# Side chains at the interface: a minibinder and a Reelin domain-containing protein

The starting design is a 65-residue minibinder that lays its second strand alongside a strand of its target, a Reelin domain-containing protein from the FCB group of bacteria.

Target sequence: MPLRLALTGLAVLLIGLGYADGPPPAHTGGFGEPTCLSCHFDGELNAPGGSLAVDGLPSTYTPGQAYPLAIRLSRPGVQRGGFQLSARFADADHAGRQAGRFTTPGDRVATDLQADVVYVRHTPAGTMPLQDTLRWTFDWTAPEAAGGAIAIHVAANAANGDDSEFGDYIYALEAIIEAP

Starting design: MERFEFSLENGVLIRQANQPTRDSPKTRVKIRKEVKKQLKDGERVIVEVDETEDGEPKLKITKLN

This is the structural model for those sequences.
């Protein structure tokens, strides 16, 4: 009766938590934020043997323009991966404030809002590599009003093997997009 | 003493560090401006940052390629 339903619900919740695991919001390494290195792993950030890249960034943004972005995480032997990204004004009076907005079509990428900053992240459907690479795509629309240069911060995790606790490699980068 | 790798890729300045950074917002702006003056597209540098007693950064920039 109620006990079986409660146990079933608890089991589903625990399984769901395992598949929905990703870095909590505000873990991009930008603006004083930690990366998942501080949560799950105490190894070297950006360790050799893997790479993190962002494709589609302009050198200078056009207000209101949408840019299709791709995040690529590669590491030989990767079994699962995840990422988190933010876009905020880099400098001066607007530093740290949300810059632009995101559109996340499909089911592999989603957003979280925390403290007026939007973080883009993987979903459970977006954790499987192809040929040792994870790729996530979404659109970033540049802000309508110029607020200076924009910093993109990305942190990504490449999990190797079947180890349940640790074995992750954390990569992070900052990319600067100039104001028009 | 912090170490950063910078690269310029199609006009986009990329920074990667081997540990979380602790530099101030003012220091970050100074580092980026100085690096961008010396970095050509496709180049990579290592920047070593030593903050002095007055909070101004001292930079040593070493080209990787």
């Amino acid at each position: 009766m109620p006990l079986r339903l409660a146990l079933t619900g608890l089991a589903v919740l625990l399984i769901g938590l395992g598949y929905a695991d990703g870095p909590p919001p505000a873990h991009t390494g930008g603006f004083g934020e930690p990366t998942c290195l501080s949560c799950h792993f105490d190894g070297e950030l950006n360790a050799p043997g893997g790479s993190l890249a962002v494709d589609g960034l302009p050198s200078t943004y056009t207000p209101g323009q949408a840019y299709p972005l791709a995040i690529r995480l590669s590491r030989p032997g990767v079994q699962r991966g995840g990422f988190q990204l933010s876009a905020r004004f880099a400098d001066a009076d607007h530093a740290g404030r949300q810059a632009g907005r995101f559109t996340t079509p499909g089911d592999r990428v989603a957003t979280d809002l925390q403290a007026d900053v939007v973080y883009v992240r993987h979903t459970p459907a977006g954790t499987m590599p192809l040929q040792d690479t994870l790729r996530w795509t979404f659109d970033w629309t540049a802000p309508e009003a110029a607020g200076g240069a924009i910093a993109i911060h990305v942190a990504a995790n490449a999990a190797n093997g079947d180890d349940s606790e640790f074995g992750d490699y954390i990569y992070a980068l900052e990319a600067i997009i100039e104001a028009p | 003493m912090e170490r950063f790798e910078f690269s310029l890729e199609n006009g986009v300045l990329i920074r990667q560090a081997n540990q979380p950074t602790r530099d101030s917002p003012k220091t970050r702006v100074k580092i980026r401006k100085e690096v961008k003056k010396q970095l050509k597209d496709g180049e990579r540098v290592i920047v070593e940052v030593d903050e002095t007693e007055d909070g101004e950064p001292k930079l040593k920039i070493t080209k990787l390629n």

Binder Leu13 and Arg15 form backbone hydrogen bonds with target Ile176 and Glu174, respectively, and Arg15 adds a salt bridge to that glutamate. Binder Val12 and Ile14 rest against target Ala175, while the following loop passes target Leu45 and Asn46. From the binder's helix, Arg32 and Lys36 form salt bridges with target Asp91 and Glu178.

All structures and binding changes here are computed, not measured. Each variant makes one or more swaps in the baseline, the best design up to that point.

## Variant 1

Is p.Gln16Lys/p.Pro20Gln predicted to favour binding or disfavour it?

It favours binding, and this variant becomes the baseline. At the end of the binder's strand, Lys16 gives up glutamine's contacts with target Asn46 and Ala172, stays against target Leu173 and hydrogen-bonds to the backbone of target Leu52. In the binder's loop, Pro20 only grazed target Leu45, whereas Gln20 hydrogen-bonds to the backbone of target Glu33 and rests on target Pro34. A flexible polar side chain may suit that exposed backbone, though neither swap is isolated.

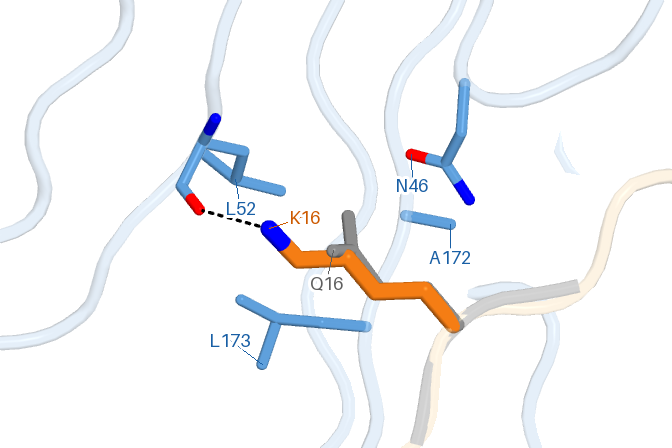
The p.Gln16Lys swap near target Asn46, Leu52 and Leu173, with the old side chain in gray, the new one in orange and target residues in blue. Here and below, any dashes link polar atoms that lie close in one sampled model; the description keeps to bonds found in a majority of the models.

## Variant 2

Does p.Leu13Gly/p.Lys16Glu/p.Ala17Leu/p.Arg28His strengthen or weaken the modelled complex?

It weakens the complex greatly, and the baseline stands. The model cannot place this binder reliably, so only the old contacts are known. Binder Leu13 paired with target Ile176, Ala17 bonded to target Asn46, and Lys16 and Arg28 reached the backbones of target Leu52 and Ala90. Glycine may loosen the strand, and glutamate cannot donate lysine's hydrogen bond.

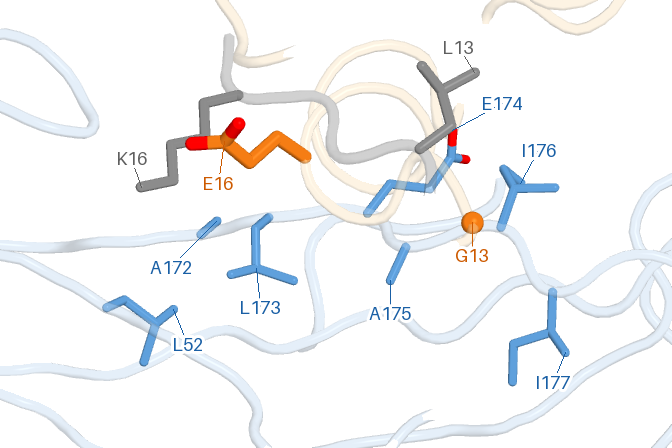
The p.Lys16Glu and p.Leu13Gly swaps, laid onto the earlier pose, near target Leu52, Leu173 and Ile176.

## Variant 3

How would p.Lys16Gln/p.Thr21Ser/p.Val29Ala/p.Lys36Arg change the binder's predicted engagement with the target?

It leaves engagement about the same, so the baseline stays. Binder Gln16 trades the bond to target Leu52 for its original bonds to target Asn46 and Ala172. Binder Arg36 keeps the salt bridge with target Glu178, as another positive side chain might. Positions 21 and 29 hardly reached the target before and do no more now.

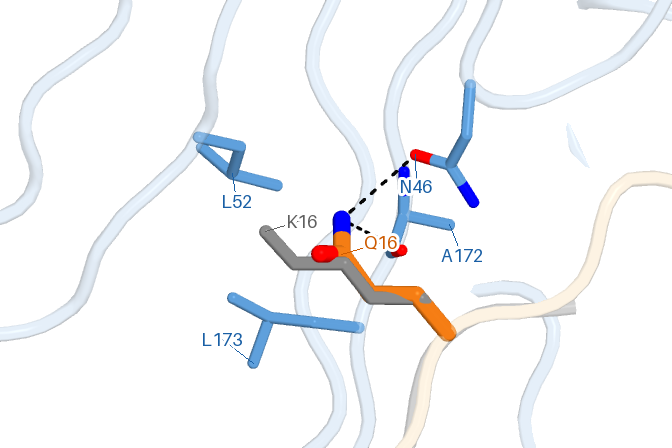
The p.Lys16Gln swap near target Asn46, Leu52, Ala172 and Leu173.

## Variant 4

Should I expect p.Val12Trp/p.Asn18Val/p.Thr21His/p.Arg32Phe to boost binding?

No, expect a steep decline, with no dependable pose and no new baseline. Binder Val12 sat against target Leu57 and Ala175, where tryptophan may be too large. Phenylalanine cannot reproduce binder Arg32's salt bridge with target Asp91. In the loop, binder Asn18 had paired with the backbone of target Leu45, while Thr21 was peripheral. Several of these swaps could contribute.

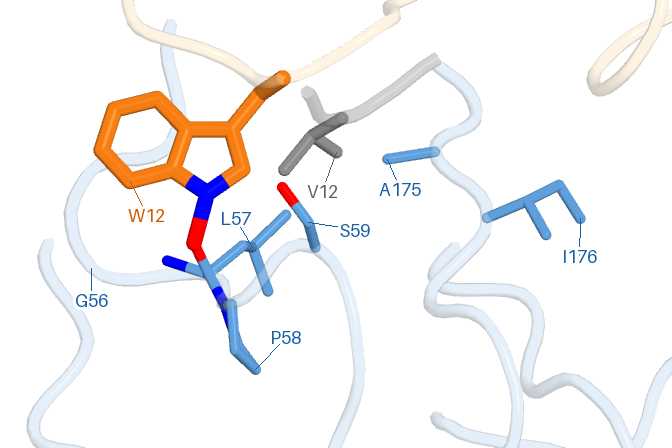
The p.Val12Trp swap near target Leu57, Ser59 and Ala175.

## Variant 5

Can you tell me whether p.Arg15His makes this a weaker binder in the model?

Yes, a weaker one, and the swap is dropped. Binder His15 keeps the backbone pairing with target Glu174 but loses arginine's packing and salt bridge, and the pose shifts. Histidine is shorter and mostly uncharged at neutral pH. As the only swap here, it suggests that the side chain's reach and charge add to what the backbone provides.

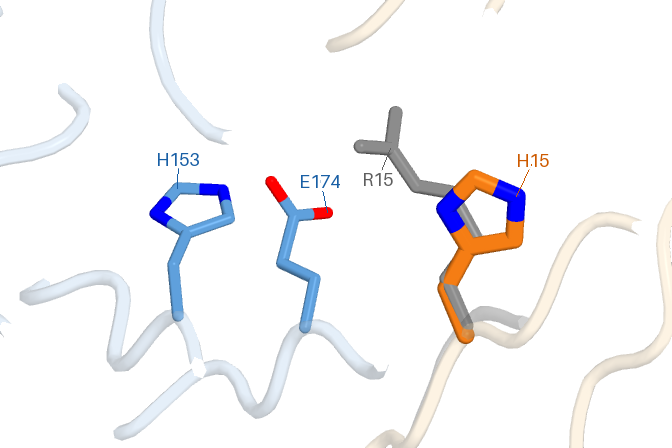
The p.Arg15His swap near target His153 and Glu174.

## Variant 6

Suppose someone swapped in p.Val12Ala/p.Lys16Leu/p.Asn18Leu/p.Val29Ile. Would that be a predicted upgrade?

No, a downgrade, so the baseline holds. Binder Ala12 still meets target Leu57 but no longer reaches target Ala175. Binder Leu16 lies against target Asn46 and Leu173 without lysine's hydrogen bond, and Leu18 loses the backbone pairing with target Leu45. Binder Ile29 makes no lasting contact. The added nonpolar surface apparently fails to repay the lost bonds and packing.

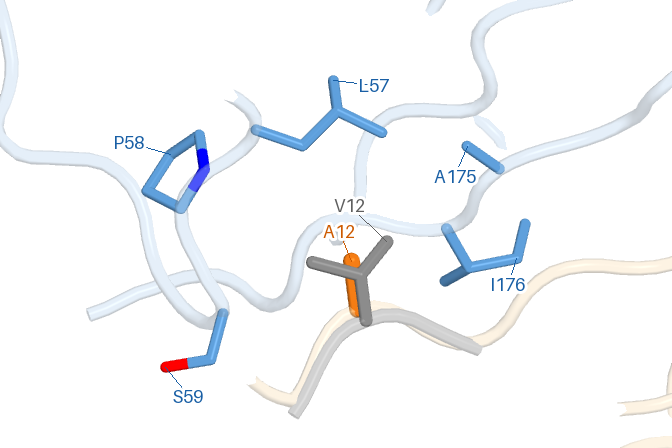
The p.Val12Ala swap near target Leu57, Ser59 and Ala175.

## Variant 7

Is p.Val12Glu/p.Leu13Ala/p.Arg15Met/p.Gln20Asn predicted to favour binding or disfavour it?

It strongly disfavours binding and is set aside. With no trustworthy pose, the reasons are conjecture. Binder Glu12 brings charge to a position that faced nonpolar target Leu57 and Ala175, and Met15 has no charge to offer target Glu174. Alanine at 13 is less suited to a strand, and the shorter binder Asn20 may not reach target Glu33.

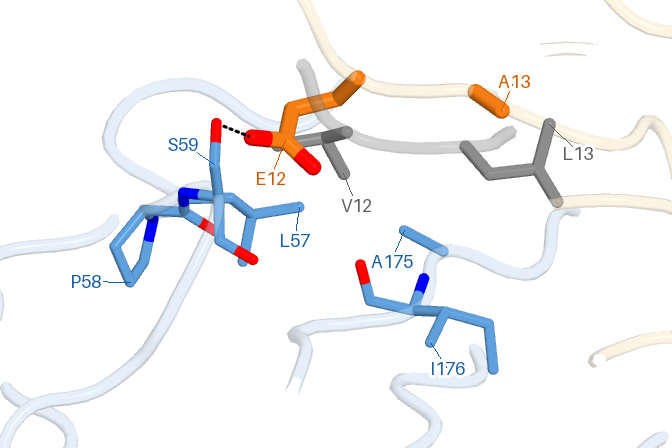
The p.Val12Glu and p.Leu13Ala swaps near target Leu57, Ala175 and Ile176.

## Variant 8

Does p.Ala17Ile/p.Val29Lys/p.Glu34Gln/p.Glu43Asp strengthen or weaken the modelled complex?

It strengthens the complex, and all four swaps enter the baseline. Binder Ile17 keeps alanine's backbone bond to target Asn46, adds backbone pairing with target Ala172, and nestles against target Gly29, Ala172, Leu173 and Glu174. Binder Lys29 leans on target Asp91, which valine only brushed, while positions 34 and 43 stay off the interface.

The pose shifts as well: binder Lys16 leaves target Leu52 and Leu173 for Asn46, and binder Asn18 loses its pairing with target Leu45. Isoleucine filling space that alanine left open is a plausible explanation, but the swaps arrive together.

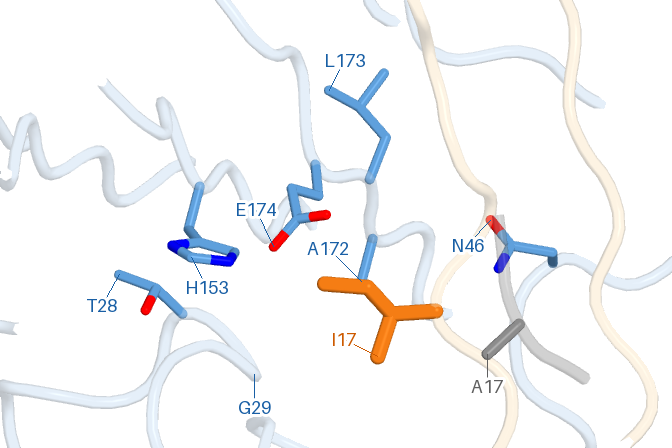
The p.Ala17Ile swap among target Gly29, Asn46, Ala172, Leu173 and Glu174.

## Variant 9

How would p.Arg28Gln/p.Val45Ile change predicted engagement?

It leaves engagement essentially unchanged and is not kept. In the current pose, binder Arg28 in the helix has no persistent target contact, and Gln28 only skims target Glu174. Position 45, in the binder's third strand, remains clear of the target. Binder Pro25 gains packing against target Ala92 and Ala95, with no evident net benefit.

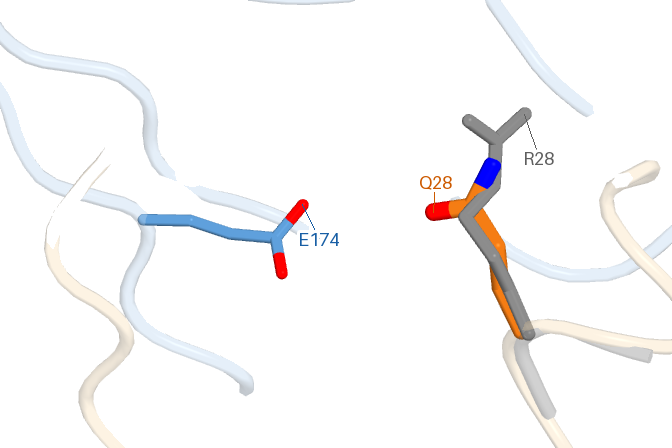
The p.Arg28Gln swap near target Glu174.

## Variant 10

Should I expect p.Arg15Phe to boost binding?

No, expect a decline, so arginine stays. Binder Phe15 preserves both backbone pairing and packing with target Glu174, but cannot form the salt bridge. Binder Arg28 bridges to that glutamate instead, without rescuing the result. Together with the histidine swap, this points to a need for positive charge at position 15 itself.

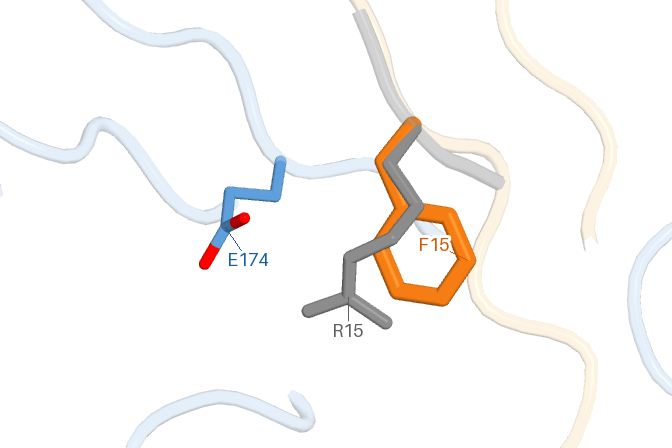
The p.Arg15Phe swap beside target Glu174.

## Variant 11

Could you tell me whether p.Leu13Tyr/p.Arg15Gln/p.Lys16Asn/p.Pro25Asn makes this a weaker binder in the model?

Yes, much weaker, and the baseline is retained. Binder Tyr13 and Gln15 still pair with the target's backbone, but Gln15 loses the packing and salt bridge with target Glu174, which again turns to binder Arg28. Binder Asn16 only grazes target Asn46, where lysine packed, and position 25 has no lasting contact either way. Strand pairing alone seems insufficient.

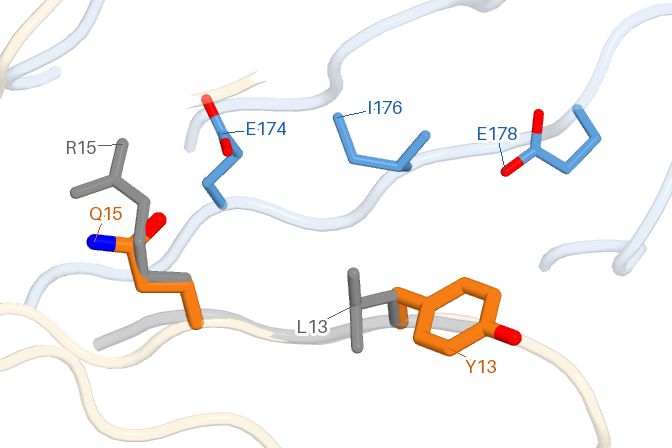
The p.Arg15Gln and p.Leu13Tyr swaps near target Glu174, Ile176 and Glu178.

## Variant 12

Suppose someone swapped in p.Val47Ala. Would that be a predicted upgrade?

No, more of a wash, and valine stays. Position 47 lies in the binder's third strand, where neither side chain makes a sustained target contact. Trimming it appears to matter little to the interface, though that says little about the binder's own stability.

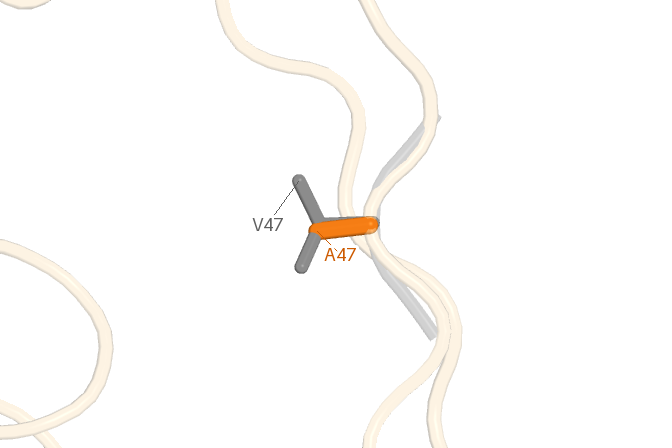
The p.Val47Ala swap, with no target residue close enough to draw.

## Variant 13

Is p.Leu13Phe predicted to favour binding or disfavour it?

It disfavours binding sharply, so leucine stays. Binder Phe13 keeps the backbone bond with target Ile176 and even adds packing against it, so the contacts do not explain the loss. Leucine may fit the binder's own structure better at this point in the strand. An extra contact does not guarantee a better prediction.

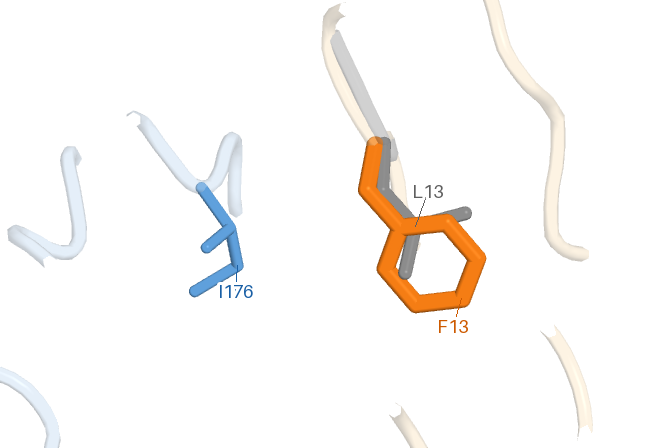
The p.Leu13Phe swap beside target Ile176.

## Variant 14

Does p.Gly11Ser/p.Val12Ala/p.Arg15Glu/p.Lys16Glu strengthen or weaken the modelled complex?

It weakens the complex severely, leaving no credible pose, and is discarded. Binder Glu15 puts a negative charge where arginine paired with target Glu174, so repulsion is likely. Binder Glu16 reverses a second charge, beside target Asn46. Alanine at 12 offers less to target Leu57, Ser59 and Ala175, and serine at 11 may constrain the binder's preceding loop.

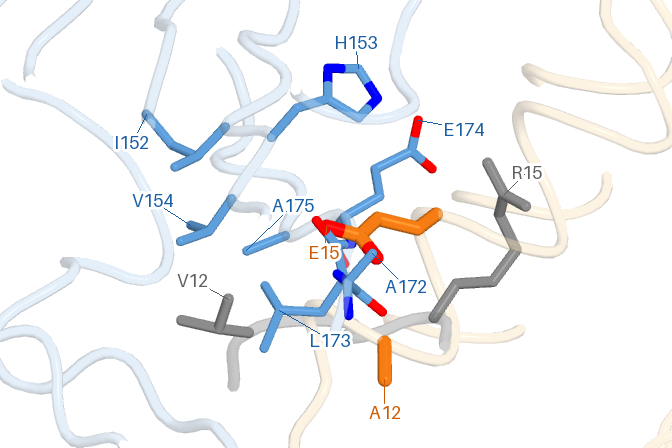
The p.Arg15Glu and p.Val12Ala swaps, laid onto the earlier pose, near target His153, Glu174 and Ala175.

## Variant 15

How would p.Asn10Gln/p.Lys16Leu change predicted engagement?

It weakens engagement greatly, and the baseline is unchanged. The model finds no convincing placement. Binder Asn10 only brushed target Ser59 and Lys16 lay against target Asn46, modest contacts that hardly explain so large a drop. Asparagine may help shape the binder's loop, or position 16 may prefer a polar side chain; this pair cannot distinguish the two.

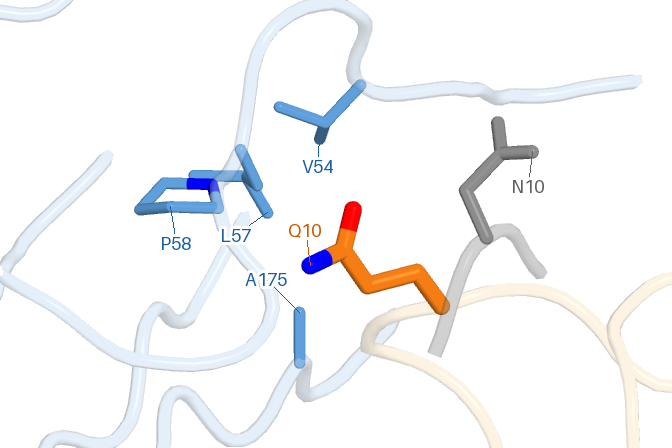
The p.Asn10Gln swap, laid onto the earlier pose, near target Val54, Leu57, Pro58 and Ala175.

## Variant 16

Should I expect p.Asp23Phe to boost binding?

Yes, the model predicts a boost, and Phe23 joins the baseline. Neither side chain at this binder loop position makes a stable target contact, so the cause is not visible at the interface. Removing a negative charge near an acidic target surface, or changing the loop's shape, might help indirectly.

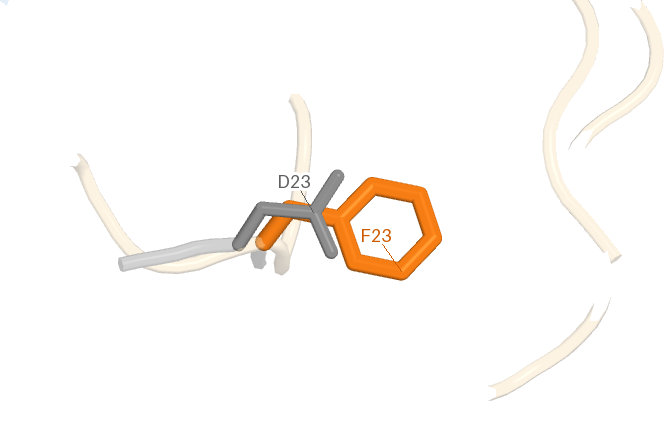
The p.Asp23Phe swap, with no target residue close enough to draw.

## Variant 17

I was wondering whether p.Ile14Val/p.Ile17Ala/p.Arg28Trp/p.Lys29Ile makes this a weaker binder in the model.

Yes, it is weaker, and none of it carries forward. Binder Val14 keeps target Leu173 but loses Ala175. Binder Ala17 still pairs with target Ala172 but loses contact with target Gly29, Asn46 and Glu174. Nearby, binder Asn18 lets go of target Asn46, and Gln20 of target Gly32 and Glu33. In the binder's helix, Trp28 only skims target Glu174, and Ile29 still meets target Asp91. The smaller side chains at 14 and 17 plausibly loosen the fit, though neither is tested alone.

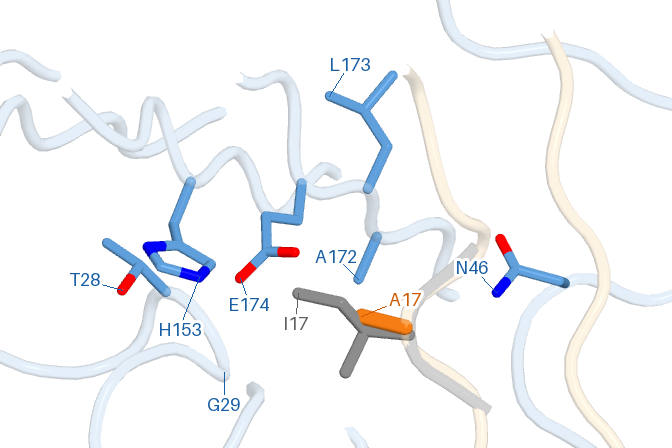
The p.Ile17Ala swap among target Gly29, Asn46, Ala172, Leu173 and Glu174.

## Variant 18

Suppose someone swapped in p.Asn10His/p.Lys16Gln/p.Pro25Lys/p.Arg32Met. Would that be a predicted upgrade?

No, a large downgrade, so the baseline remains. Binder Met32 still packs against target Ile176 but loses the salt bridge with target Asp91, which binder Lys29 takes over. Binder Gln16 only grazes target Asn46, and Ile17 slips off target Gly29. Binder His10 and Lys25 stay marginal. Losing arginine's combination of charge and packing may contribute, but it is not isolated.

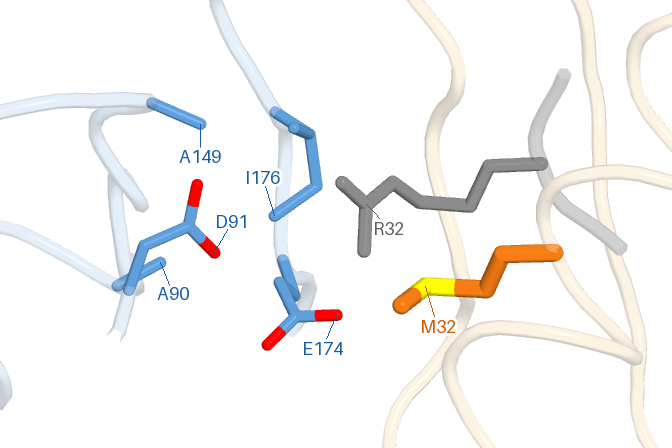
The p.Arg32Met swap near target Asp91, Glu174 and Ile176.

## What this target wants from a binder

The best design is variant 16, which carries p.Gln16Lys/p.Ala17Ile/p.Pro20Gln/p.Asp23Phe/p.Val29Lys/p.Glu34Gln/p.Glu43Asp. Its interface is modelled with confidence, and its predicted binding is far better than the starting design's.

Final design: MERFEFSLENGVLIRKINQQTRFSPKTRKKIRKQVKKQLKDGDRVIVEVDETEDGEPKLKITKLN

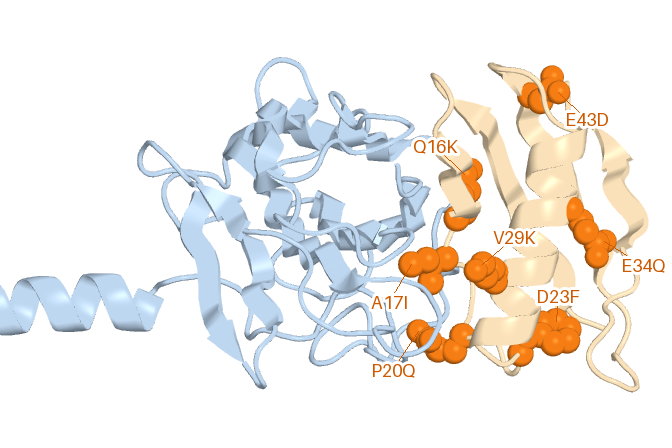
The whole final complex, with the target in pale blue, the binder in pale orange and the side chains that differ from the start as orange spheres.

The predictions favour a binder strand paired with the target's strand from Ala172 to Ile176. The clearest preferences, each tested by single swaps, are binder Arg15, whose long positive side chain meets target Glu174, and binder Leu13 over phenylalanine. Combined swaps suggest branched nonpolar side chains around them: Val12 against target Leu57 and Ala175, Ile14 against target Leu173 and Ala175, and Ile17 between the target's strand and its Gly29.

The favoured design is polar beside these residues. Binder Lys16 and Asn18 meet target Asn46, and Gln20 bonds to the backbone of target Gly29, Gly32 and Glu33. The binder's helix offers positive side chains to acidic ones, with Lys29 and Arg32 at target Asp91 and Lys36 at target Glu178. Binder Phe23 helps the prediction without a direct contact.

The predictions argue against removing the charge at binder position 15 or placing an aromatic ring at 13. Less certainly, they discourage resizing Val12, shrinking Ile14 or Ile17, putting glutamate or leucine at 16, and neutralising Arg32.